# Edits to a minibinder against glutathione-specific gamma-glutamylcyclotransferase

The target was glutathione-specific gamma-glutamylcyclotransferase from Alphaproteobacteria.

Target sequence: MDASQDLWIFGYGSLMWRPGFSYEESRPALLDGWHRELCVYSHHWRGTAESPGLVLGLDKGGTCRGVAFRVAPTEAAGVRAYLHEREMRGSVYLELTEKIVFSDRTDAMALAYVSDAAHPQYAGALTREDRLKIIENSHGEGGPNRDYVINTVLHLRQLGVHDAELEWLHERLGGEKFNDQMAGI

Starting binder sequence: QDLDSEEDREDVKFIFKFHQKLRKALKLEEAGVEDEDEYFDFTDEEVERFFEIMAKDFAFSPEFLELLKNFKNYSKKELLDLIKFLFYEAFRDF

All structures and effects on binding described here were predicted by computation, and none was measured.

## Phe60Ser

The binder's Phe60, in a loop, rested against the target's Trp45. With serine in its place, predicted affinity fell. The candidate could not be placed reliably on the target, so its contacts were unknown, but a small polar side chain probably covered the tryptophan poorly.

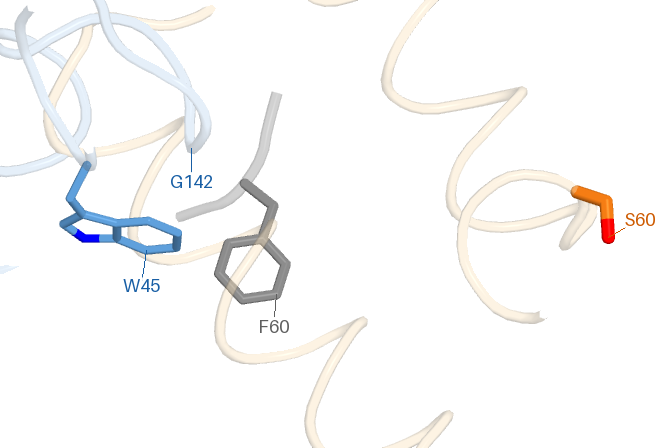
Phe60Ser overlaid on the parent's pose, with the old side chain gray, the new one orange, and target Trp45 and Gly142 blue. The close-ups each come from a single predicted structure, whose polar contacts are dashed; the description keeps to bonds found in a majority of the models.

## His19Ser and Arg92Ser

This candidate put serine at two binder positions. His19, in helix 1, lay against target Tyr82 and Glu85, while Arg92, in helix 4, hydrogen-bonded through its backbone to target Tyr93. The pair was computed to be unfavorable. No dependable binding geometry emerged, and the effects of the two edits could not be separated.

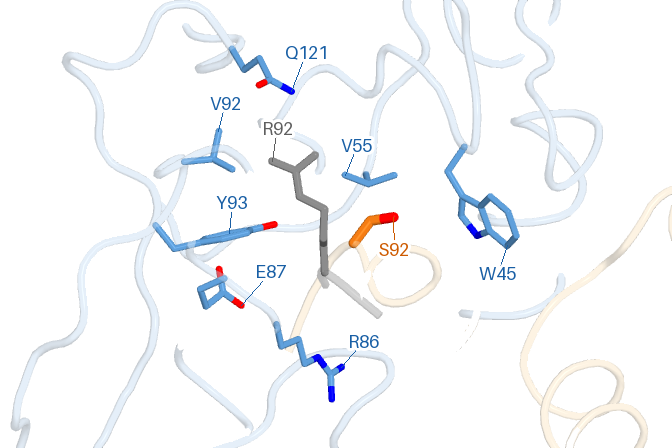
Arg92Ser, shown with target residues including Arg86, Glu87 and Tyr93.

## Ala59Asn

The binder's loop residue Ala59 sat against target Asp147 and Asn151, with its backbone hydrogen-bonded to target Arg46. Predicted affinity was far lower with asparagine. The modelled complex was too uncertain to interpret, although the site may have lacked room for the larger side chain.

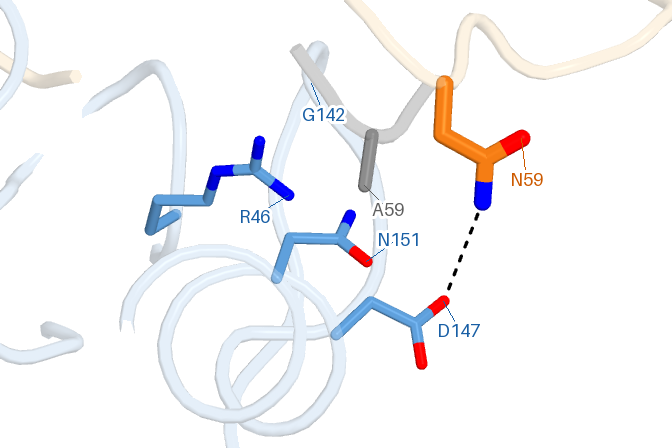
Ala59Asn with target Arg46, Gly142, Asp147 and Asn151.

## Asp4Phe

Asp4, in the binder's N-terminal loop, hydrogen-bonded to target Tyr23. When it became phenylalanine, predicted affinity rose sharply, and this candidate replaced the starting design as the parent sequence.

The ring nestled among target Trp17, Pro19, Tyr23, Ser26 and Phe69, a largely aromatic and nonpolar patch that probably suited it better than a carboxylate. Binder Asp2 took over hydrogen bonding to target Tyr23, and binder Gln1 gained a backbone-to-backbone hydrogen bond with target Ser26. These gains apparently outweighed the losses, which included a salt bridge from binder Asp11 to target Arg18.

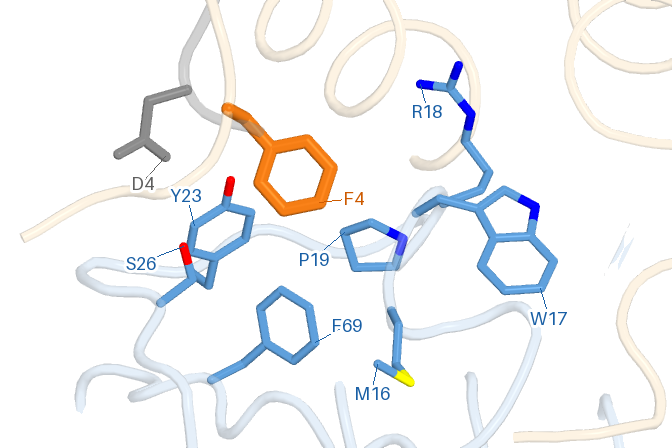
Asp4Phe among target residues including Trp17, Pro19, Tyr23, Ser26 and Phe69.

## Phe4Glu

Glutamate next replaced the binder's Phe4, which occupied the patch around target Trp17 and Phe69. The edit was computed to be unfavorable. Glu4 made no persistent contact, and binder Gln1 and Asp2 lost their hydrogen bonds to target Ser26 and Tyr23. The ring had likely helped hold the neighboring loop residues in place.

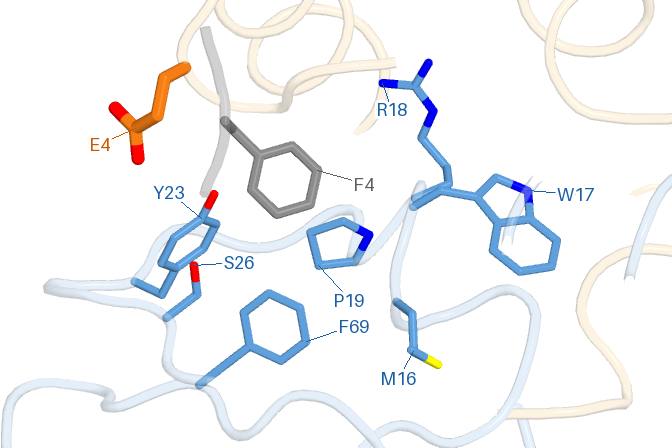
Phe4Glu, with target Trp17, Pro19, Tyr23 and Phe69 among the residues drawn.

## Ala59Trp and Arg92Asn

Binder Ala59, beside target Asp147 and Asn151, became tryptophan, and binder Arg92, now hydrogen-bonded to the backbone of target Arg89, became asparagine. Predicted affinity fell steeply.

Trp59 reached target Phe178 but left Asn151, and nearby binder Ser61 lost its backbone hydrogen bond to target Gly142. Asn92 touched target Val55 and bonded through its backbone to Tyr93. The bulky tryptophan may have displaced the loop, though this candidate did not isolate either edit.

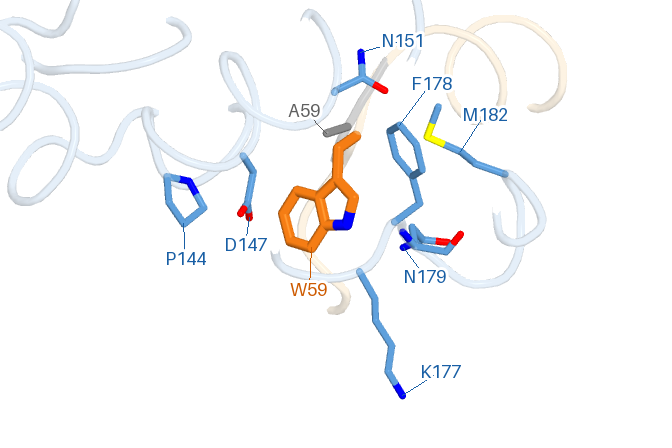
Ala59Trp with target residues including Asp147, Asn151 and Phe178.

## Arg92Gln

Here the binder's Arg92, with its hydrogen bond to the backbone of target Arg89, was changed alone to glutamine. Predicted affinity was about the same, and the parent sequence was kept. Gln92 met target Val55 and formed a backbone hydrogen bond to Tyr93, while binder Asp93 lost one to target Ser14. The positive charge appeared dispensable.

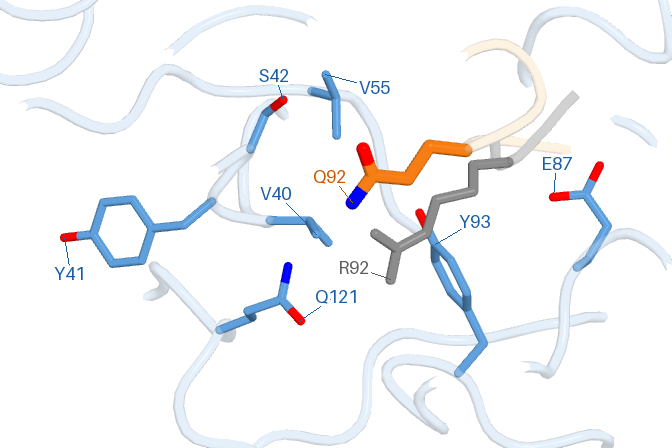
Arg92Gln with target residues including Val55, Glu87 and Tyr93.

## Ile53Leu

Ile53, in the binder's helix 2, leaned on target Arg18. Swapping it for leucine was computed to be roughly neutral, and the edit was not retained. Leu53 only grazed the arginine, suggesting that close contact there contributed little.

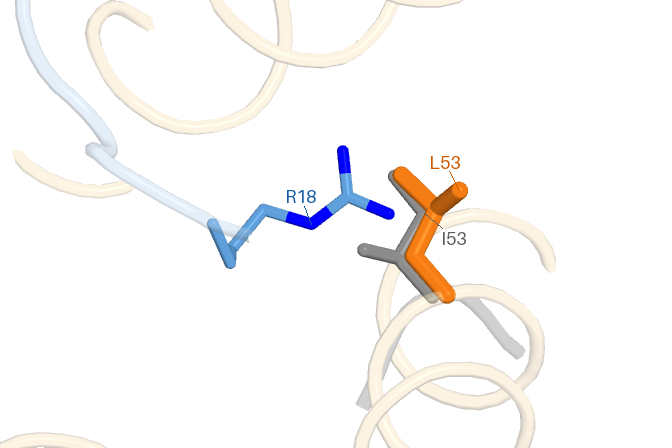
Ile53Leu beside target Arg18.

## Arg9Lys

The binder's Arg9, in helix 1, lay along target Tyr23 and hydrogen-bonded to its backbone and side chain. With lysine, predicted affinity was lower. Lys9 scarcely reached the tyrosine, binder Asp2 no longer rested against it, and binder Gln1 lost its backbone bond to target Ser26. Since the charge was preserved, arginine's flat, hydrogen-bonding guanidinium group was probably what mattered.

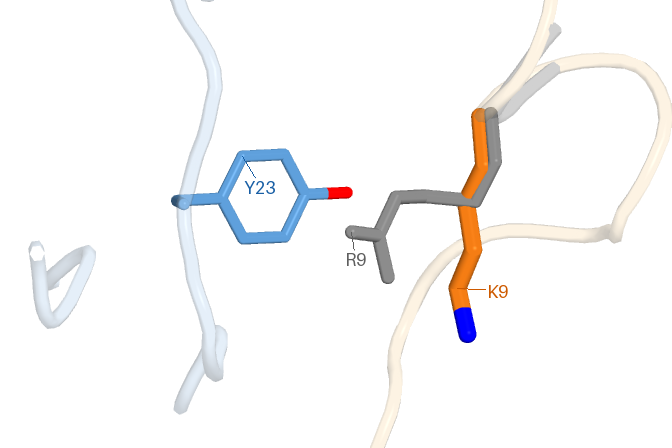
Arg9Lys beside target Tyr23.

## Phe60Leu

Leucine replaced the binder's Phe60 at its contact with target Trp45. This edit was computed to be favorable and joined Asp4Phe in the parent sequence.

Leu60 still lay against Trp45, while binder Val12 lost contact with target Gly20, so the contacts did not explain the gain. Taken with the serine result, it suggested that the position needed a hydrophobic side chain but not necessarily a ring.

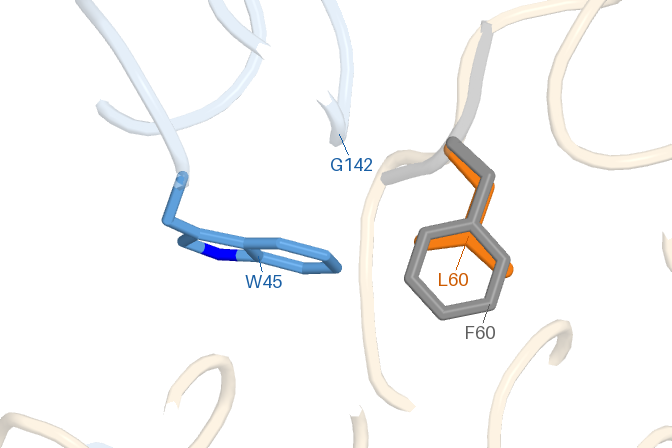
Phe60Leu with target Trp45 and Gly142.

## Ala59Ser

Serine added a hydroxyl to binder Ala59, next to target Asp147 and Asn151. Predicted affinity fell. Ser59 kept those neighbors and the backbone bond to target Arg46, while distant contacts shifted both ways: binder His19 gained target Glu85, for example, and binder Phe94 lost target Leu83. The local contacts offered no clear cause, but a snug site would fit every replacement tried here.

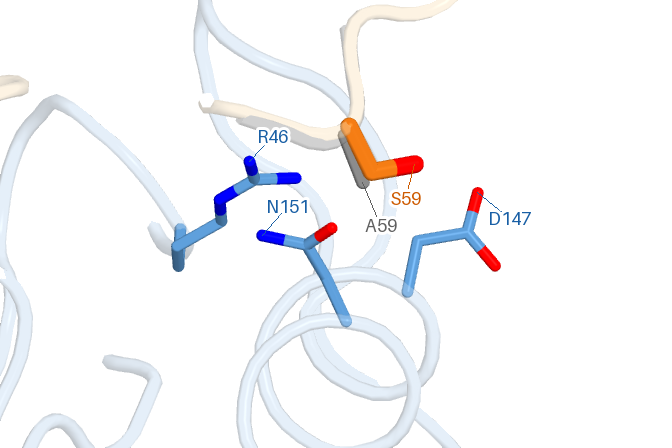
Ala59Ser with target Arg46, Asp147 and Asn151.

## Tyr88Ser and Phe94Met

Binder Tyr88, in helix 4, became serine, and the C-terminal Phe94 became methionine. The tyrosine had hydrogen-bonded to target Glu85 and touched Arg86; the phenylalanine had sat among target Tyr12, Leu15, Leu83, Glu87, Tyr93 and Tyr113. Predicted affinity was higher, and both edits entered the parent sequence.

Ser88 merely brushed target Arg89. Met94 filled the same pocket, apart from target Tyr93, and kept the backbone-to-backbone hydrogen bonds to target Tyr12, Gly13 and Leu15. In helix 1, binder Val12 gained contact with target Gly20 and Phe21, and binder Phe16 with target Val79. A flexible methionine may have fitted better, or removing the tyrosine may have let the binder settle; neither edit was tested alone.

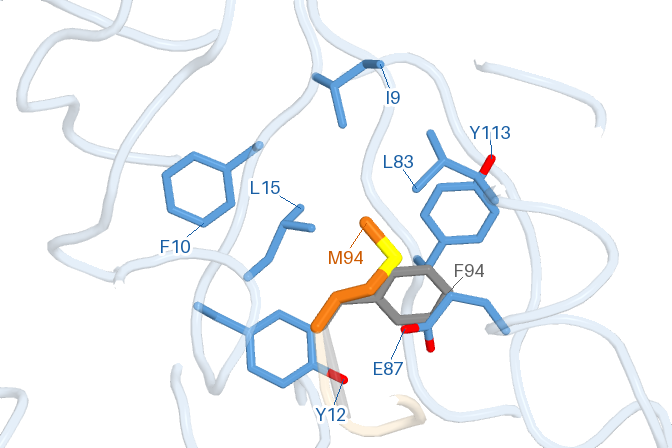
Phe94Met among target residues including Tyr12, Leu15, Leu83, Glu87 and Tyr113.

## Leu86Tyr

Leu86, in the binder's helix 4, was another neighbor of target Trp45. Tyrosine there was computed to be strongly unfavorable. Tyr86 still touched the tryptophan, but binder Gln1, Asp2 and Ile53 lost their packing against target Glu25, Tyr23 and Arg18, respectively. Such scattered losses hinted that the larger ring shifted the binder's fold or seating.

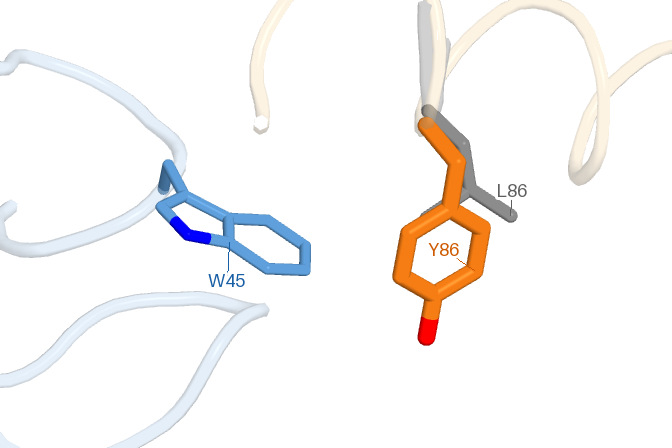
Leu86Tyr beside target Trp45.

## Phe4Asn

This candidate exchanged binder Phe4, lodged among target Trp17, Pro19, Tyr23, Ser26 and Phe69, for asparagine. Predicted affinity was much lower. Asn4 only hydrogen-bonded to target Tyr23, as the original aspartate had, and binder Gln1 and Asp2 lost packing contacts. Because a neutral amide also fared poorly, the acids' weakness here probably reflected missing nonpolar surface more than charge.

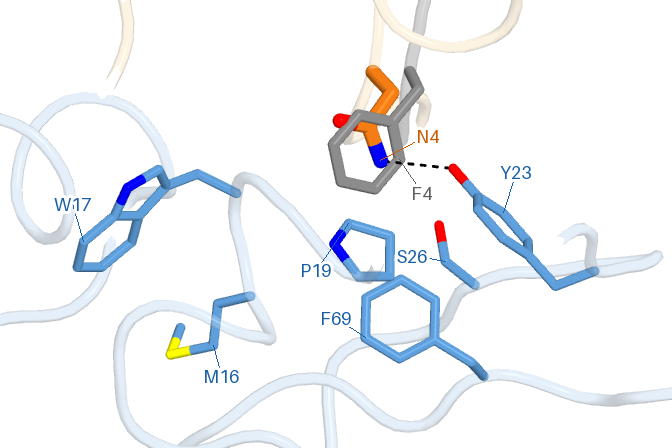
Phe4Asn with target residues including Trp17, Tyr23 and Phe69.

## Ser88Asn

The binder's Ser88, in marginal contact with target Arg89, became asparagine. Predicted affinity was essentially unchanged, so serine stayed. Asn88 hydrogen-bonded to the arginine, while binder Phe4 lost contact with target Tyr23. The changes may have cancelled, or the new bond may have offered little over bonding to water.

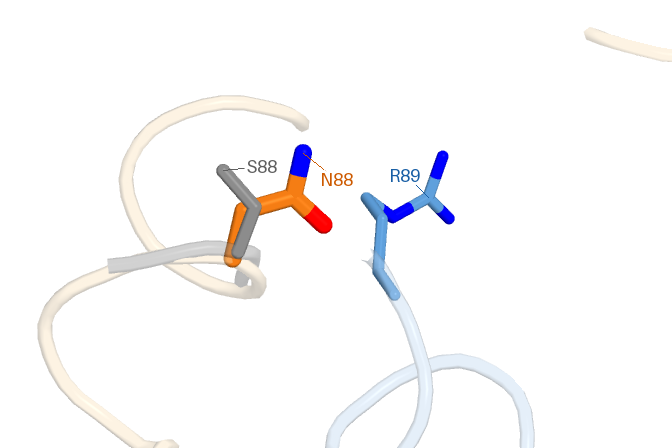
Ser88Asn beside target Arg89.

## Arg92Met

In the parent sequence, binder Arg92 hydrogen-bonded to the backbone of target Arg89 and rested on target Tyr93. Methionine left predicted affinity about level and was not carried forward. Met92 lay against target Val92 and Tyr93, and binder Asp93 gained contact with target Leu56. Nonpolar contact plausibly made up for the missing hydrogen bond.

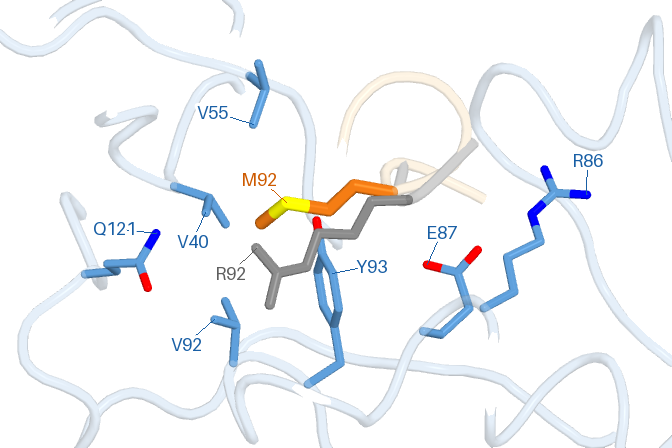
Arg92Met with target residues including Val55, Val92 and Tyr93.

## Ala90Leu

Binder Ala90, in helix 4, faced target Trp45. On enlarging it to leucine, predicted affinity fell. Leu90 kept that contact, but binder Asp57 no longer lay against target Trp17. The extra bulk may have nudged the binder out of position.

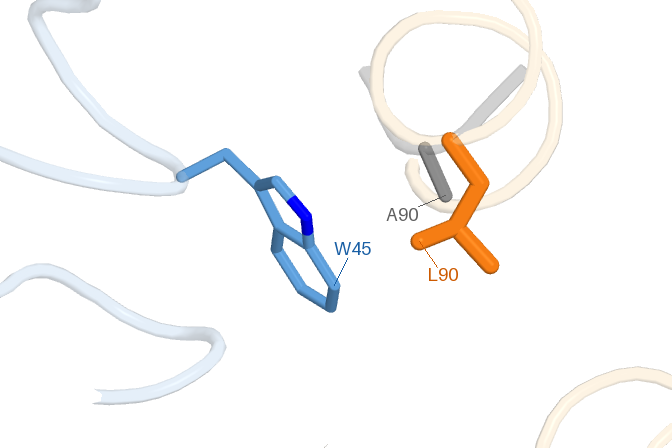
Ala90Leu beside target Trp45.

## The resulting design

The best candidate overall carried Asp4Phe, Phe60Leu, Tyr88Ser and Phe94Met. Its predicted affinity was far higher than the starting design's, and its interface was modelled with confidence.

Final binder sequence: QDLFSEEDREDVKFIFKFHQKLRKALKLEEAGVEDEDEYFDFTDEEVERFFEIMAKDFALSPEFLELLKNFKNYSKKELLDLIKFLFSEAFRDM

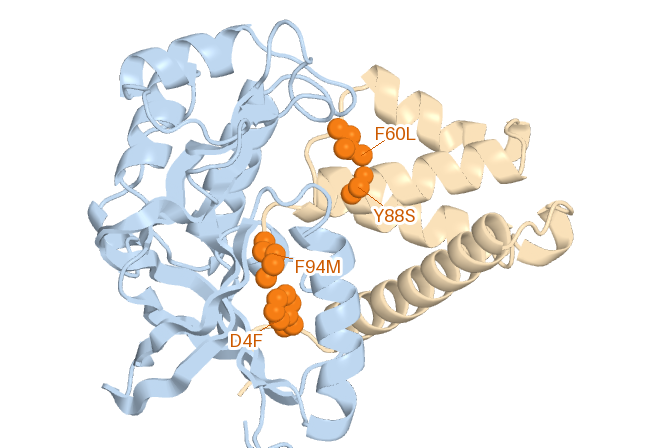
The whole final complex, with the target pale blue, the binder pale orange, and side chains that differ from the start as orange spheres.

## What the predictions favored

At the binder's N-terminal end, the predictions favored phenylalanine at position 4, covering the target patch around Trp17, Pro19 and Phe69, over acidic or amide side chains. Arginine at position 9 was preferred to lysine against target Tyr23.

Around target Trp45, they favored nonpolar side chains of restrained size: leucine at binder positions 60 and 86, and alanine at 90. Serine at 60 and extra bulk at 86 or 90 were choices to avoid, as was enlarging the nearby binder Ala59, even to serine.

At the C-terminus, they favored a hydrophobic residue 94 in the pocket lined by target Tyr12, Leu15, Leu83 and Tyr113, with its backbone hydrogen-bonded to the target. Methionine paired with serine at 88 did better than the original aromatic pair. Binder positions 53, 88 and 92 tolerated the single edits tried, but exchanging contacts there brought no predicted gain.